Scientist: Which surface does this antibody Fv cover on its target, a tail fiber assembly protein from Enterobacteriaceae?
Target: MKNFQNFKISTDLTPVQEDLKASFNIEFCEDDQGIDWYHRRAQFAEDTLKFTYDHSGRIIAASSDATMLRPVNLSVAEINMSDVPEAFNGESGEWLFSQGKIIPVPVDALAVATQRRDSEMALASARINSLAEAQDDGDITSEELAELAAWRIYRTALRRLDISTAPEIIWPERP
Starting Fv: VH: QVQLQQSGPDVVRPGVSVKISCKGSGYNFTDHLVHWVKQSHAKSLEWIGVIDPKYDLLKYNQKFKGKAAITVDKSSSTAYLELARLTSEDSAIYYCASLDLETKNMYWGQGTSVTVSS VL: DIVLTQSPATLSVTPGDSVSLSCRASQTVGNYLHWYQQKSHESPRLLIKYVSTRVSGIPSRFSGSGSGTDFTLSINSVETEDFGMYFCQQFNLGYSTFGAGTKLELK

In silico complex, binder last:
């Protein structure tokens, strides 16, 4: 499986490369071994997935046809189609090339849980304030009083929730 | 020692296609570019396009896009020009020409006459 | 499109005469300008590549010059084997065009 790293625009073309540039109206880029993209793309197997990835390993584009790829400032590798994850959709930035494998970008479970708790706290507080204002105005129904009490219990449960156990969190139910 | 041998003359009806071959010998086929050129009865030369067999680079004259298809078979050292949906205006001599990228010398096939006749 | 205008369309000369064939480009073509000879019933033959570089085996009586948009093929002391058509060609930026040619013929 081929893996050609760190393509950059070529600045010093050989005489042959100058003729190809003139004949086909193309630009040259070369990998860290000094070999141009057109030479390298001919070395890929026909029945593999080819993909570009950045310096952090994030996959930028993928195709079975290497001519569809834009390698400048990226690396290009191939992988057997049988080794492509079933869930792989080719979405830019959602996948990594790591240790010869395509894997999803890890999700920060604590960050997701923090965002959910903060969002739910804000929603509960807004509803509580609205019902409390109705109570202060003498404009609250017995159903709304029960709702106010339930929302206060829910907000207290959110405030005391241990999110350090993400993603294994038992979320309280909304009233 | 570079030689380009083209397929023989074709007489065809309007609306069909023709495929002209150009077999190279006496050199490494992938070290040369292959050009195709049309020469009509007015003796004018028109460039059709160019292909690089090594890098699979291909460029067409815009006038011939949709009319001409240039391909190669590296295993037989042969380039092809296919002309589609022929009309009487396609009647011409078609040349392949090989450009040696190292020496910049150019070698021509003998030409293939295509006649479109109803 | 780059248009190459060759002049004159026909030159009638006697062997021994010296002649100049003009090729004028509609825009600059750098040094990507080439000259071909085509005799009756033959394939074109490359004479001069890159404005002034004579192809190996081409007689020294043939020379090319020019720059920018104006180019010249010179033939010193025309010989009988020189009669035929002469074309200029440009090839750059993924596109090639030919001039309409100059016919060199016996007076």

Colleague: Two helical stretches and nearby loops. Numbering sequentially along each chain, the target offers hydrophobic V16, L20 and F24 beside polar D19 and S23, then Y38, H39 and R41. All structures and outcomes here come from computed predictions of the interface, not from affinity measurements. Each variant is compared with its parent, the best design so far.

Scientist: What comes of heavy-chain K to E at position 54 and L to I at 57, with light-chain G to A at 94?

Colleague: The variant comes out ahead in the prediction and becomes the parent. In CDR-H2, E54 hydrogen-bonds to target H39, where lysine had no steady partner, while I57 keeps F24 and Y38 but leaves I26. In CDR-L3, A94 trades a backbone bond with target A22 for packing against S23 and F24. The pose shifts and heavy-chain Y55 gains target Q17, F28 and D36, so no swap takes sole credit.

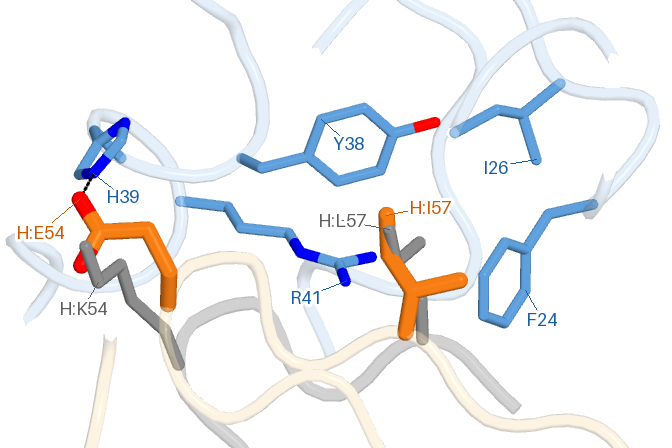
Heavy-chain swaps at 54 and 57 near target F24, Y38 and H39, with old side chains gray, new ones orange and target residues blue. Here and below, any dashes link polar atoms that lie close in one sampled model; some don't hold up in repeat predictions, and the text doesn't count them.

Scientist: And heavy-chain D to N at position 56, with light-chain N to I at 92?

Colleague: That is predicted to destabilize the complex greatly. Heavy-chain position 56 keeps its backbone bond to target R41, but light-chain I92 loses asparagine's backbone bond to S23, and heavy-chain L101 leaves V16. Isoleucine may sit badly at this polar spot.

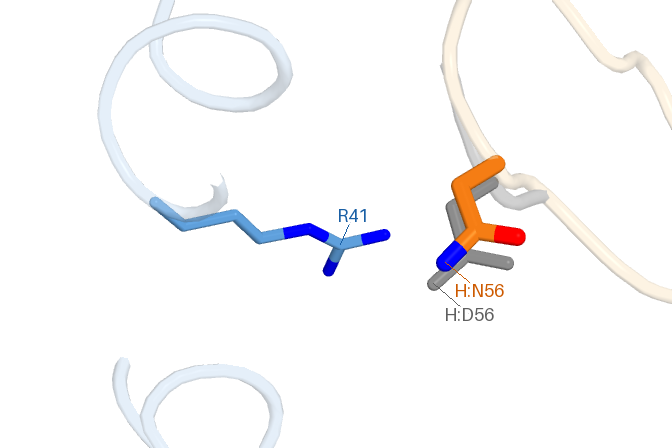
Heavy-chain D to N at position 56 beside target R41.

Scientist: What about heavy-chain D to A at position 56 and L to E at 58?

Colleague: The pair is predicted to stabilize the complex and is carried forward. A56 still bonds to target R41 through its backbone, which needs no acidic side chain. Position 58 only grazes target F24 either way, but neighbouring K59 gains a hydrogen bond to the target's S23 backbone, so the benefit may be indirect.

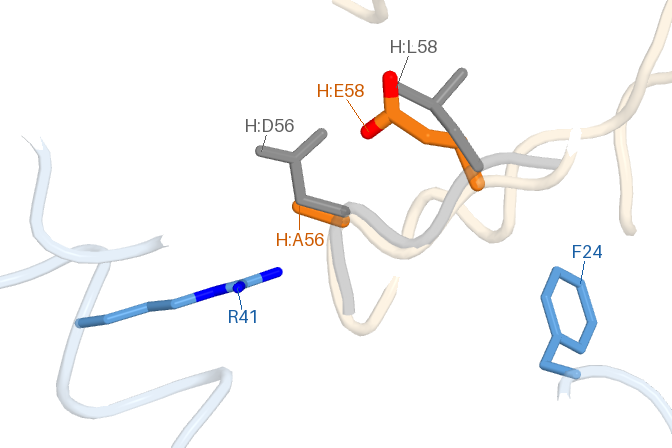
Heavy-chain swaps at 56 and 58 with target F24 and R41.

Scientist: Suppose light-chain L goes to F at position 93, and A to Y at 94?

Colleague: The prediction puts that far behind, with no reliable binding pose. The parent's L93 lies against target D19 and S23, and A94 against S23 and F24. Aromatic rings may crowd this close approach to the helix.

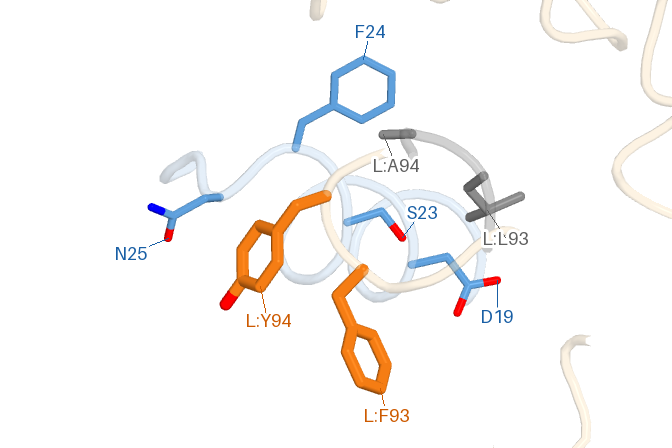
Light-chain swaps at 93 and 94, laid onto the parent's pose near target D19, S23 and F24.

Scientist: How about heavy-chain I to L at position 57 and E to L at 58, with light-chain A to G at 94?

Colleague: These reversions come out far behind in the prediction. Old contacts return, L57 with target I26 and G94 with A22, but heavy-chain E54 loses its packing and backbone bond with H39, and Y55 its bond to Q17. I infer that the replaced residues together support a better seating of CDR-H2.

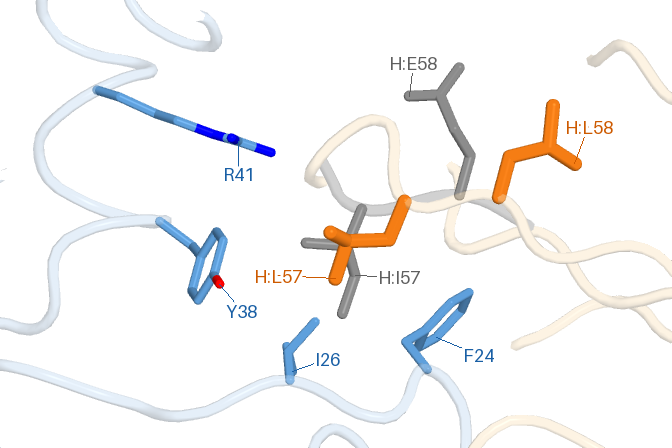
Heavy-chain reversions at 57 and 58 near target F24, I26 and Y38.

Scientist: What of heavy-chain E to Q at position 54, with light-chain L to F at 93?

Colleague: A large destabilization is predicted, and the pose is uncertain. Glutamine could in principle still hydrogen-bond to target H39 as glutamate does. Suspicion falls on phenylalanine, again replacing leucine beside D19 and S23, though it isn't tested alone.

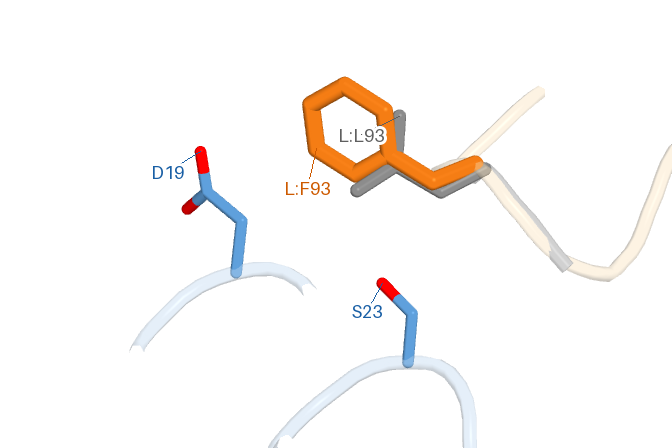
Light-chain L to F at position 93 near target D19 and S23.

Scientist: And heavy-chain L to K at position 101, with light-chain L to F at 33?

Colleague: This comes out ahead in the prediction, making it the new parent. In CDR-H3, leucine touched target V16; lysine reaches L20 too, plausibly with its long hydrocarbon stem. Light-chain position 33 has no steady contact before or after, yet light-chain L93 gains target L20 and a backbone bond to S23. Heavy-chain E54 loses a hydrogen bond to H39 but stays against it. Either swap could be responsible.

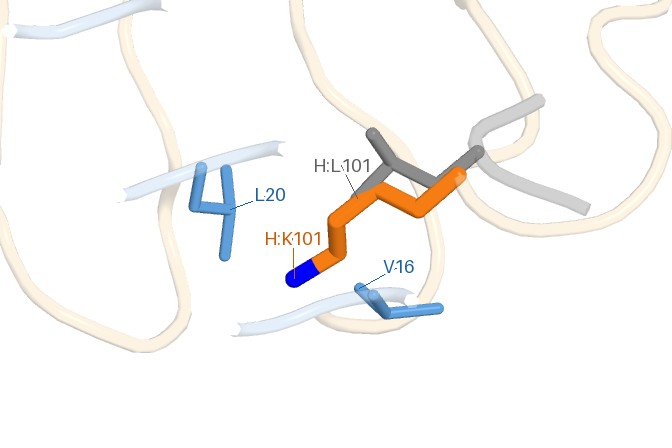
Heavy-chain L to K at position 101 with target V16 and L20.

Scientist: Take heavy-chain K to F at position 101, with light-chain L to D at 93 and A to Q at 94.

Colleague: They are predicted to destabilize the complex severely, leaving no dependable pose. A rigid ring replaces the flexible chain over target V16 and L20, D93 would bring negative charge near target D19, and Q94 adds bulk beside F24. Any of these could hurt.

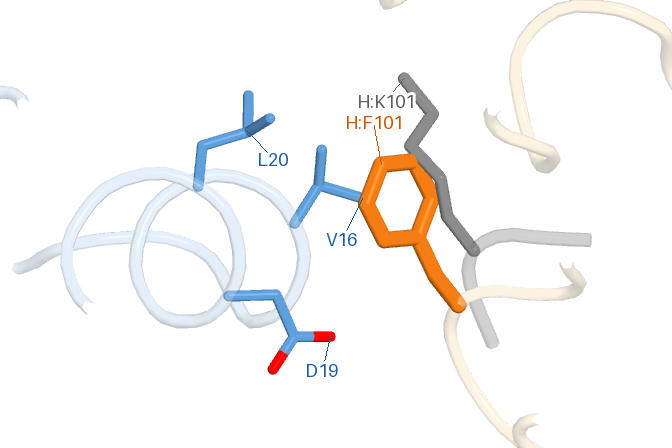
Heavy-chain K to F at position 101 near target V16, D19 and L20.

Scientist: What happens with heavy-chain Y to D at position 55, plus light-chain Y to P at 32 and N to S at 92?

Colleague: The variant falls far behind in the prediction and finds no clear placement. Heavy-chain Y55 nestles among target L20, F28, D36, Y38 and H39 and hydrogen-bonds to Q17; aspartate is probably too short and charged to substitute. In CDR-L1, proline cannot supply Y32's hydrogen bond to target D19, and the swap at 92 alters a contact with S23.

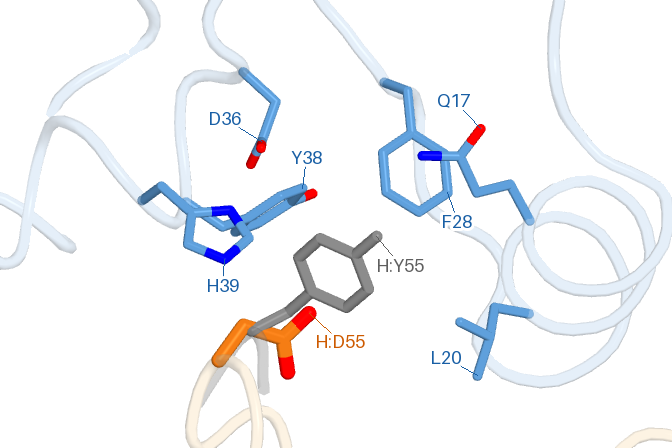
Heavy-chain Y to D at position 55, laid onto the parent's pose among target Q17, L20, F28 and Y38.

Scientist: And heavy-chain V to I at position 50 and D to E at 52, with light-chain L to H at 93?

Colleague: The modelled complex is strongly destabilized. Heavy-chain I50 keeps target F24, and the longer E52 settles against L20 and F24. But light-chain H93 touches only S23, giving up D19 and L20, while heavy-chain K101 loses V16 and L20, and K104 its salt bridge with D19. Added bulk may displace CDR-H3.

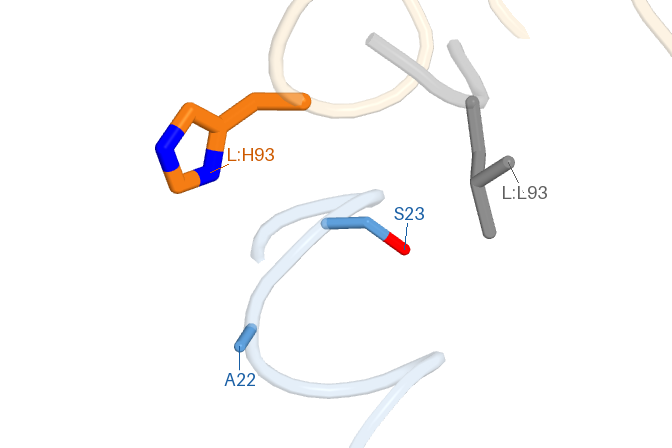
Light-chain L to H at position 93 near target A22 and S23, with the parent laid onto the new pose.

Scientist: How does heavy-chain Y to T at position 55 fare with light-chain L to K at 93?

Colleague: It lands far behind in the prediction, without a trustworthy pose. Threonine has a hydroxyl but lacks tyrosine's reach toward target Q17 and F28. Lysine might pair with target D19, but would replace leucine's fit against L20.

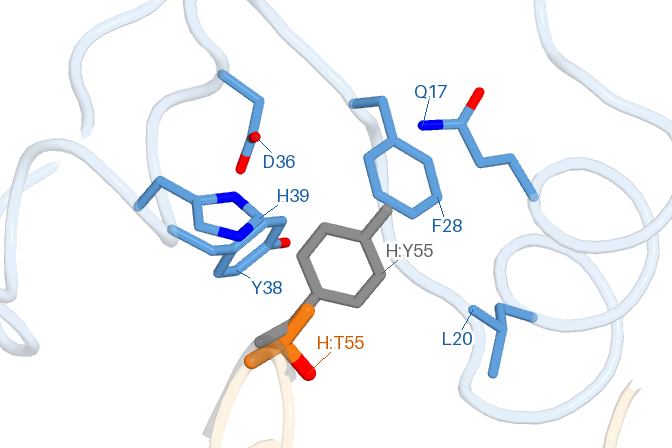
Heavy-chain Y to T at position 55, laid onto the parent's pose near target Q17, L20 and F28.

Scientist: What about heavy-chain L to R at position 33 and E to Y at 54, with light-chain A to S at 94?

Colleague: That comes out behind in the prediction. In CDR-H1, leucine only brushed target L20, whereas R33 forms a salt bridge with D19 and contacts S23 and F24. Light-chain S94 hydrogen-bonds to S23. However, heavy-chain Y54 leaves H39 for V16, K101 loses V16 and L20, and D52 nears the like-charged D19. The new bonds apparently don't repay those costs.

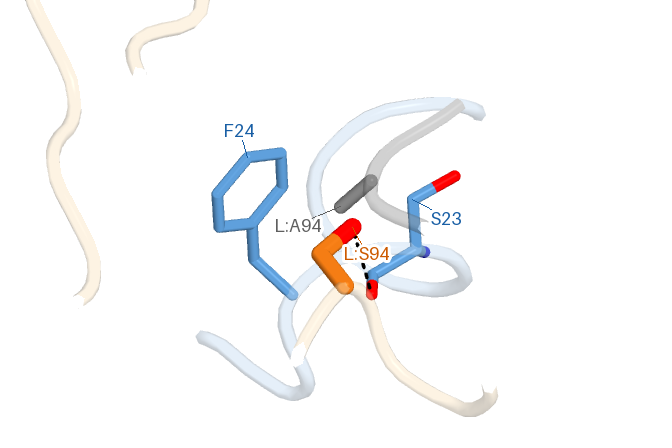
Light-chain A to S at position 94 with target S23 and F24.

Scientist: Consider heavy-chain Y to L at position 55 and I to V at 57, with light-chain Y to H at 32.

Colleague: The prediction has them destabilizing the complex sharply, with the pose unresolved. Leucine is hydrophobic but has no hydroxyl for target Q17. Valine offers F24 and Y38 less surface, and histidine may fall short of D19.

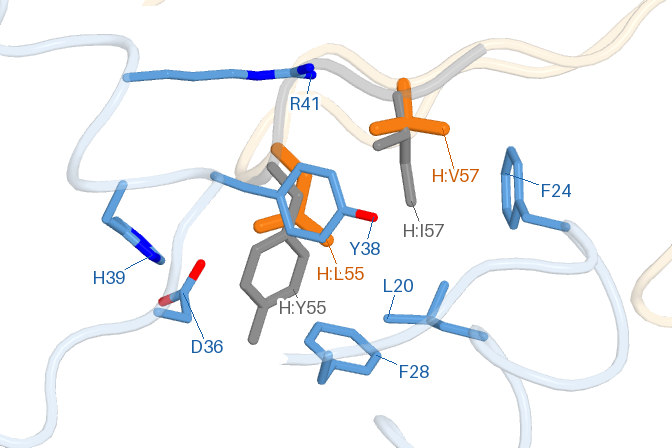
Heavy-chain swaps at 55 and 57, laid onto the parent's pose near target L20, F24, F28 and Y38.

Scientist: And heavy-chain Y to R at position 55, with light-chain N to T at 92?

Colleague: Far behind in the prediction, with no convincing pose. Arginine might reach target D36, but would place a charge among L20, F28 and Y38, where tyrosine's ring fits. Threonine also puts a branched side chain beside target S23.

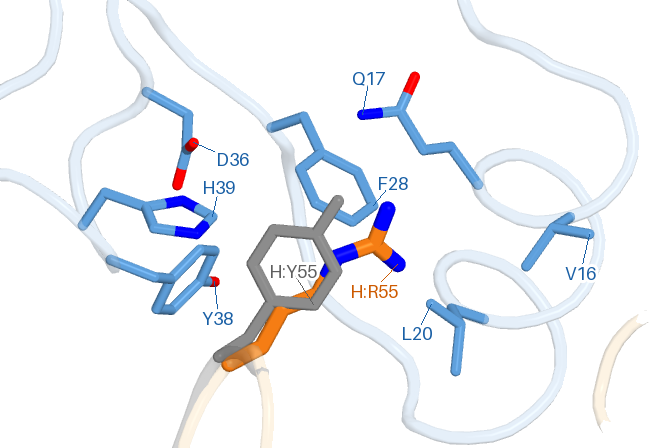
Heavy-chain Y to R at position 55, laid onto the parent's pose near target L20, F28, D36 and Y38.

Scientist: What follows from heavy-chain K to E at position 104 and light-chain N to R at 92?

Colleague: Heavy destabilization is predicted, and the placement is in doubt. In CDR-H3, the charge reversal would turn a salt bridge with target D19 into repulsion. Arginine may also crowd target S23.

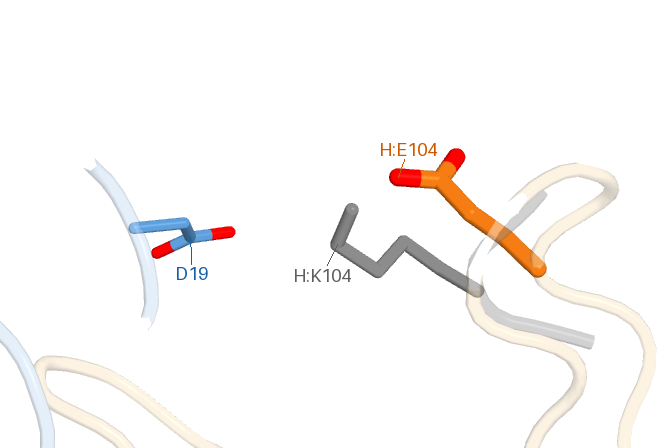
Heavy-chain K to E at position 104, laid onto the parent's pose beside target D19.

Scientist: How about heavy-chain I to Y at position 57, with light-chain N to Y at 92 and L to Y at 93?

Colleague: These trail the parent widely in the prediction, and no firm pose emerges. Position 57 already meets target F24 and Y38, and the light-chain pair hugs the helix around S23, so the rings probably lack room.

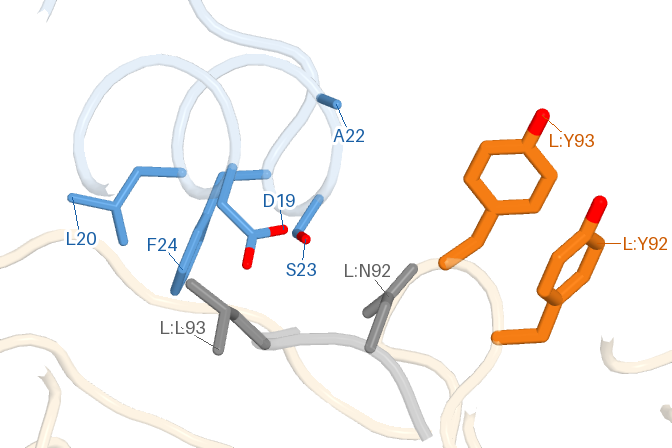
Light-chain tyrosines at 92 and 93, laid onto the parent's pose near target D19, L20 and S23.

Scientist: And heavy-chain E to T at position 54 with K to L at 101?

Colleague: That comes out far behind in the prediction. The shorter T54 hardly reaches target H39, and L101 keeps V16 but loses L20. Heavy-chain Y55 also loses Q17 and D36, and A56 its bond to R41. Longer side chains may help seat both loops.

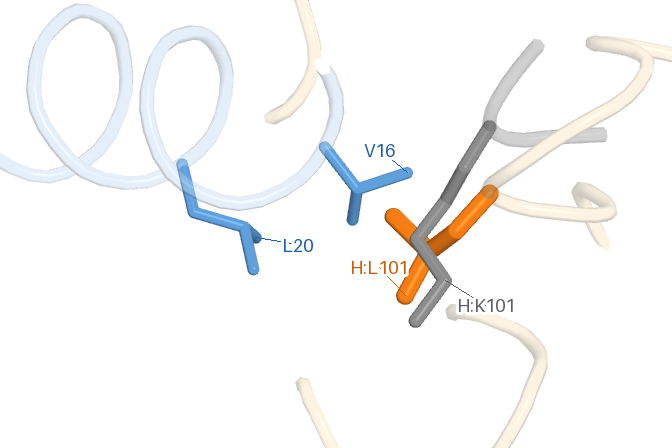
Heavy-chain K to L at position 101 with target V16 and L20.

Scientist: Which design is best overall?

Colleague: The one with heavy-chain E54, A56, I57, E58 and K101 and light-chain F33 and A94. It is far ahead of the start in the prediction, with a confidently modelled interface.
Final Fv: VH: QVQLQQSGPDVVRPGVSVKISCKGSGYNFTDHLVHWVKQSHAKSLEWIGVIDPEYAIEKYNQKFKGKAAITVDKSSSTAYLELARLTSEDSAIYYCASLDKETKNMYWGQGTSVTVSS VL: DIVLTQSPATLSVTPGDSVSLSCRASQTVGNYFHWYQQKSHESPRLLIKYVSTRVSGIPSRFSGSGSGTDFTLSINSVETEDFGMYFCQQFNLAYSTFGAGTKLELK

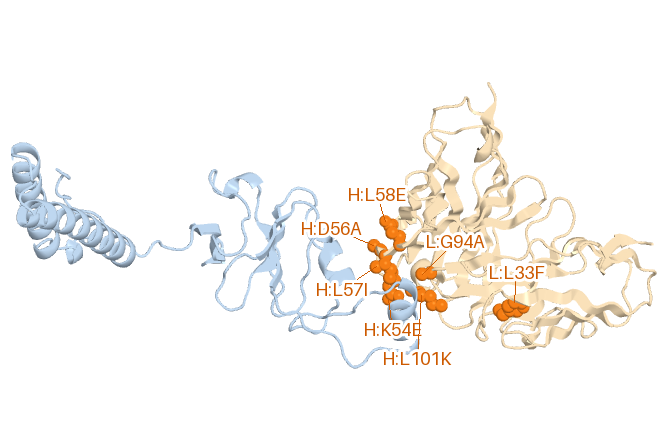
The whole final complex, target pale blue and binder pale orange, with side chains that differ from the start as orange spheres.

Scientist: So what does this target want from a binder?

Colleague: No swap is tested alone, but the predictions favor tyrosine at heavy-chain 55, its ring among target L20, F28 and Y38 and its hydroxyl available to Q17. Around it, they favor glutamate at 54 against H39, a backbone bond from 56 to R41, and compact hydrophobic residues at 50 and 57 against F24. Heavy-chain lysines suit 101, across V16 and L20, and 104, paired with D19. Light-chain Y32 also bonds to D19, while N92, L93 and a small A94 fit around S23. The predictions argue against replacing heavy-chain Y55, bringing acids near target D19, putting rings at light-chain 92 to 94, or gaining new contacts at the expense of CDR-H3's hold on the helix.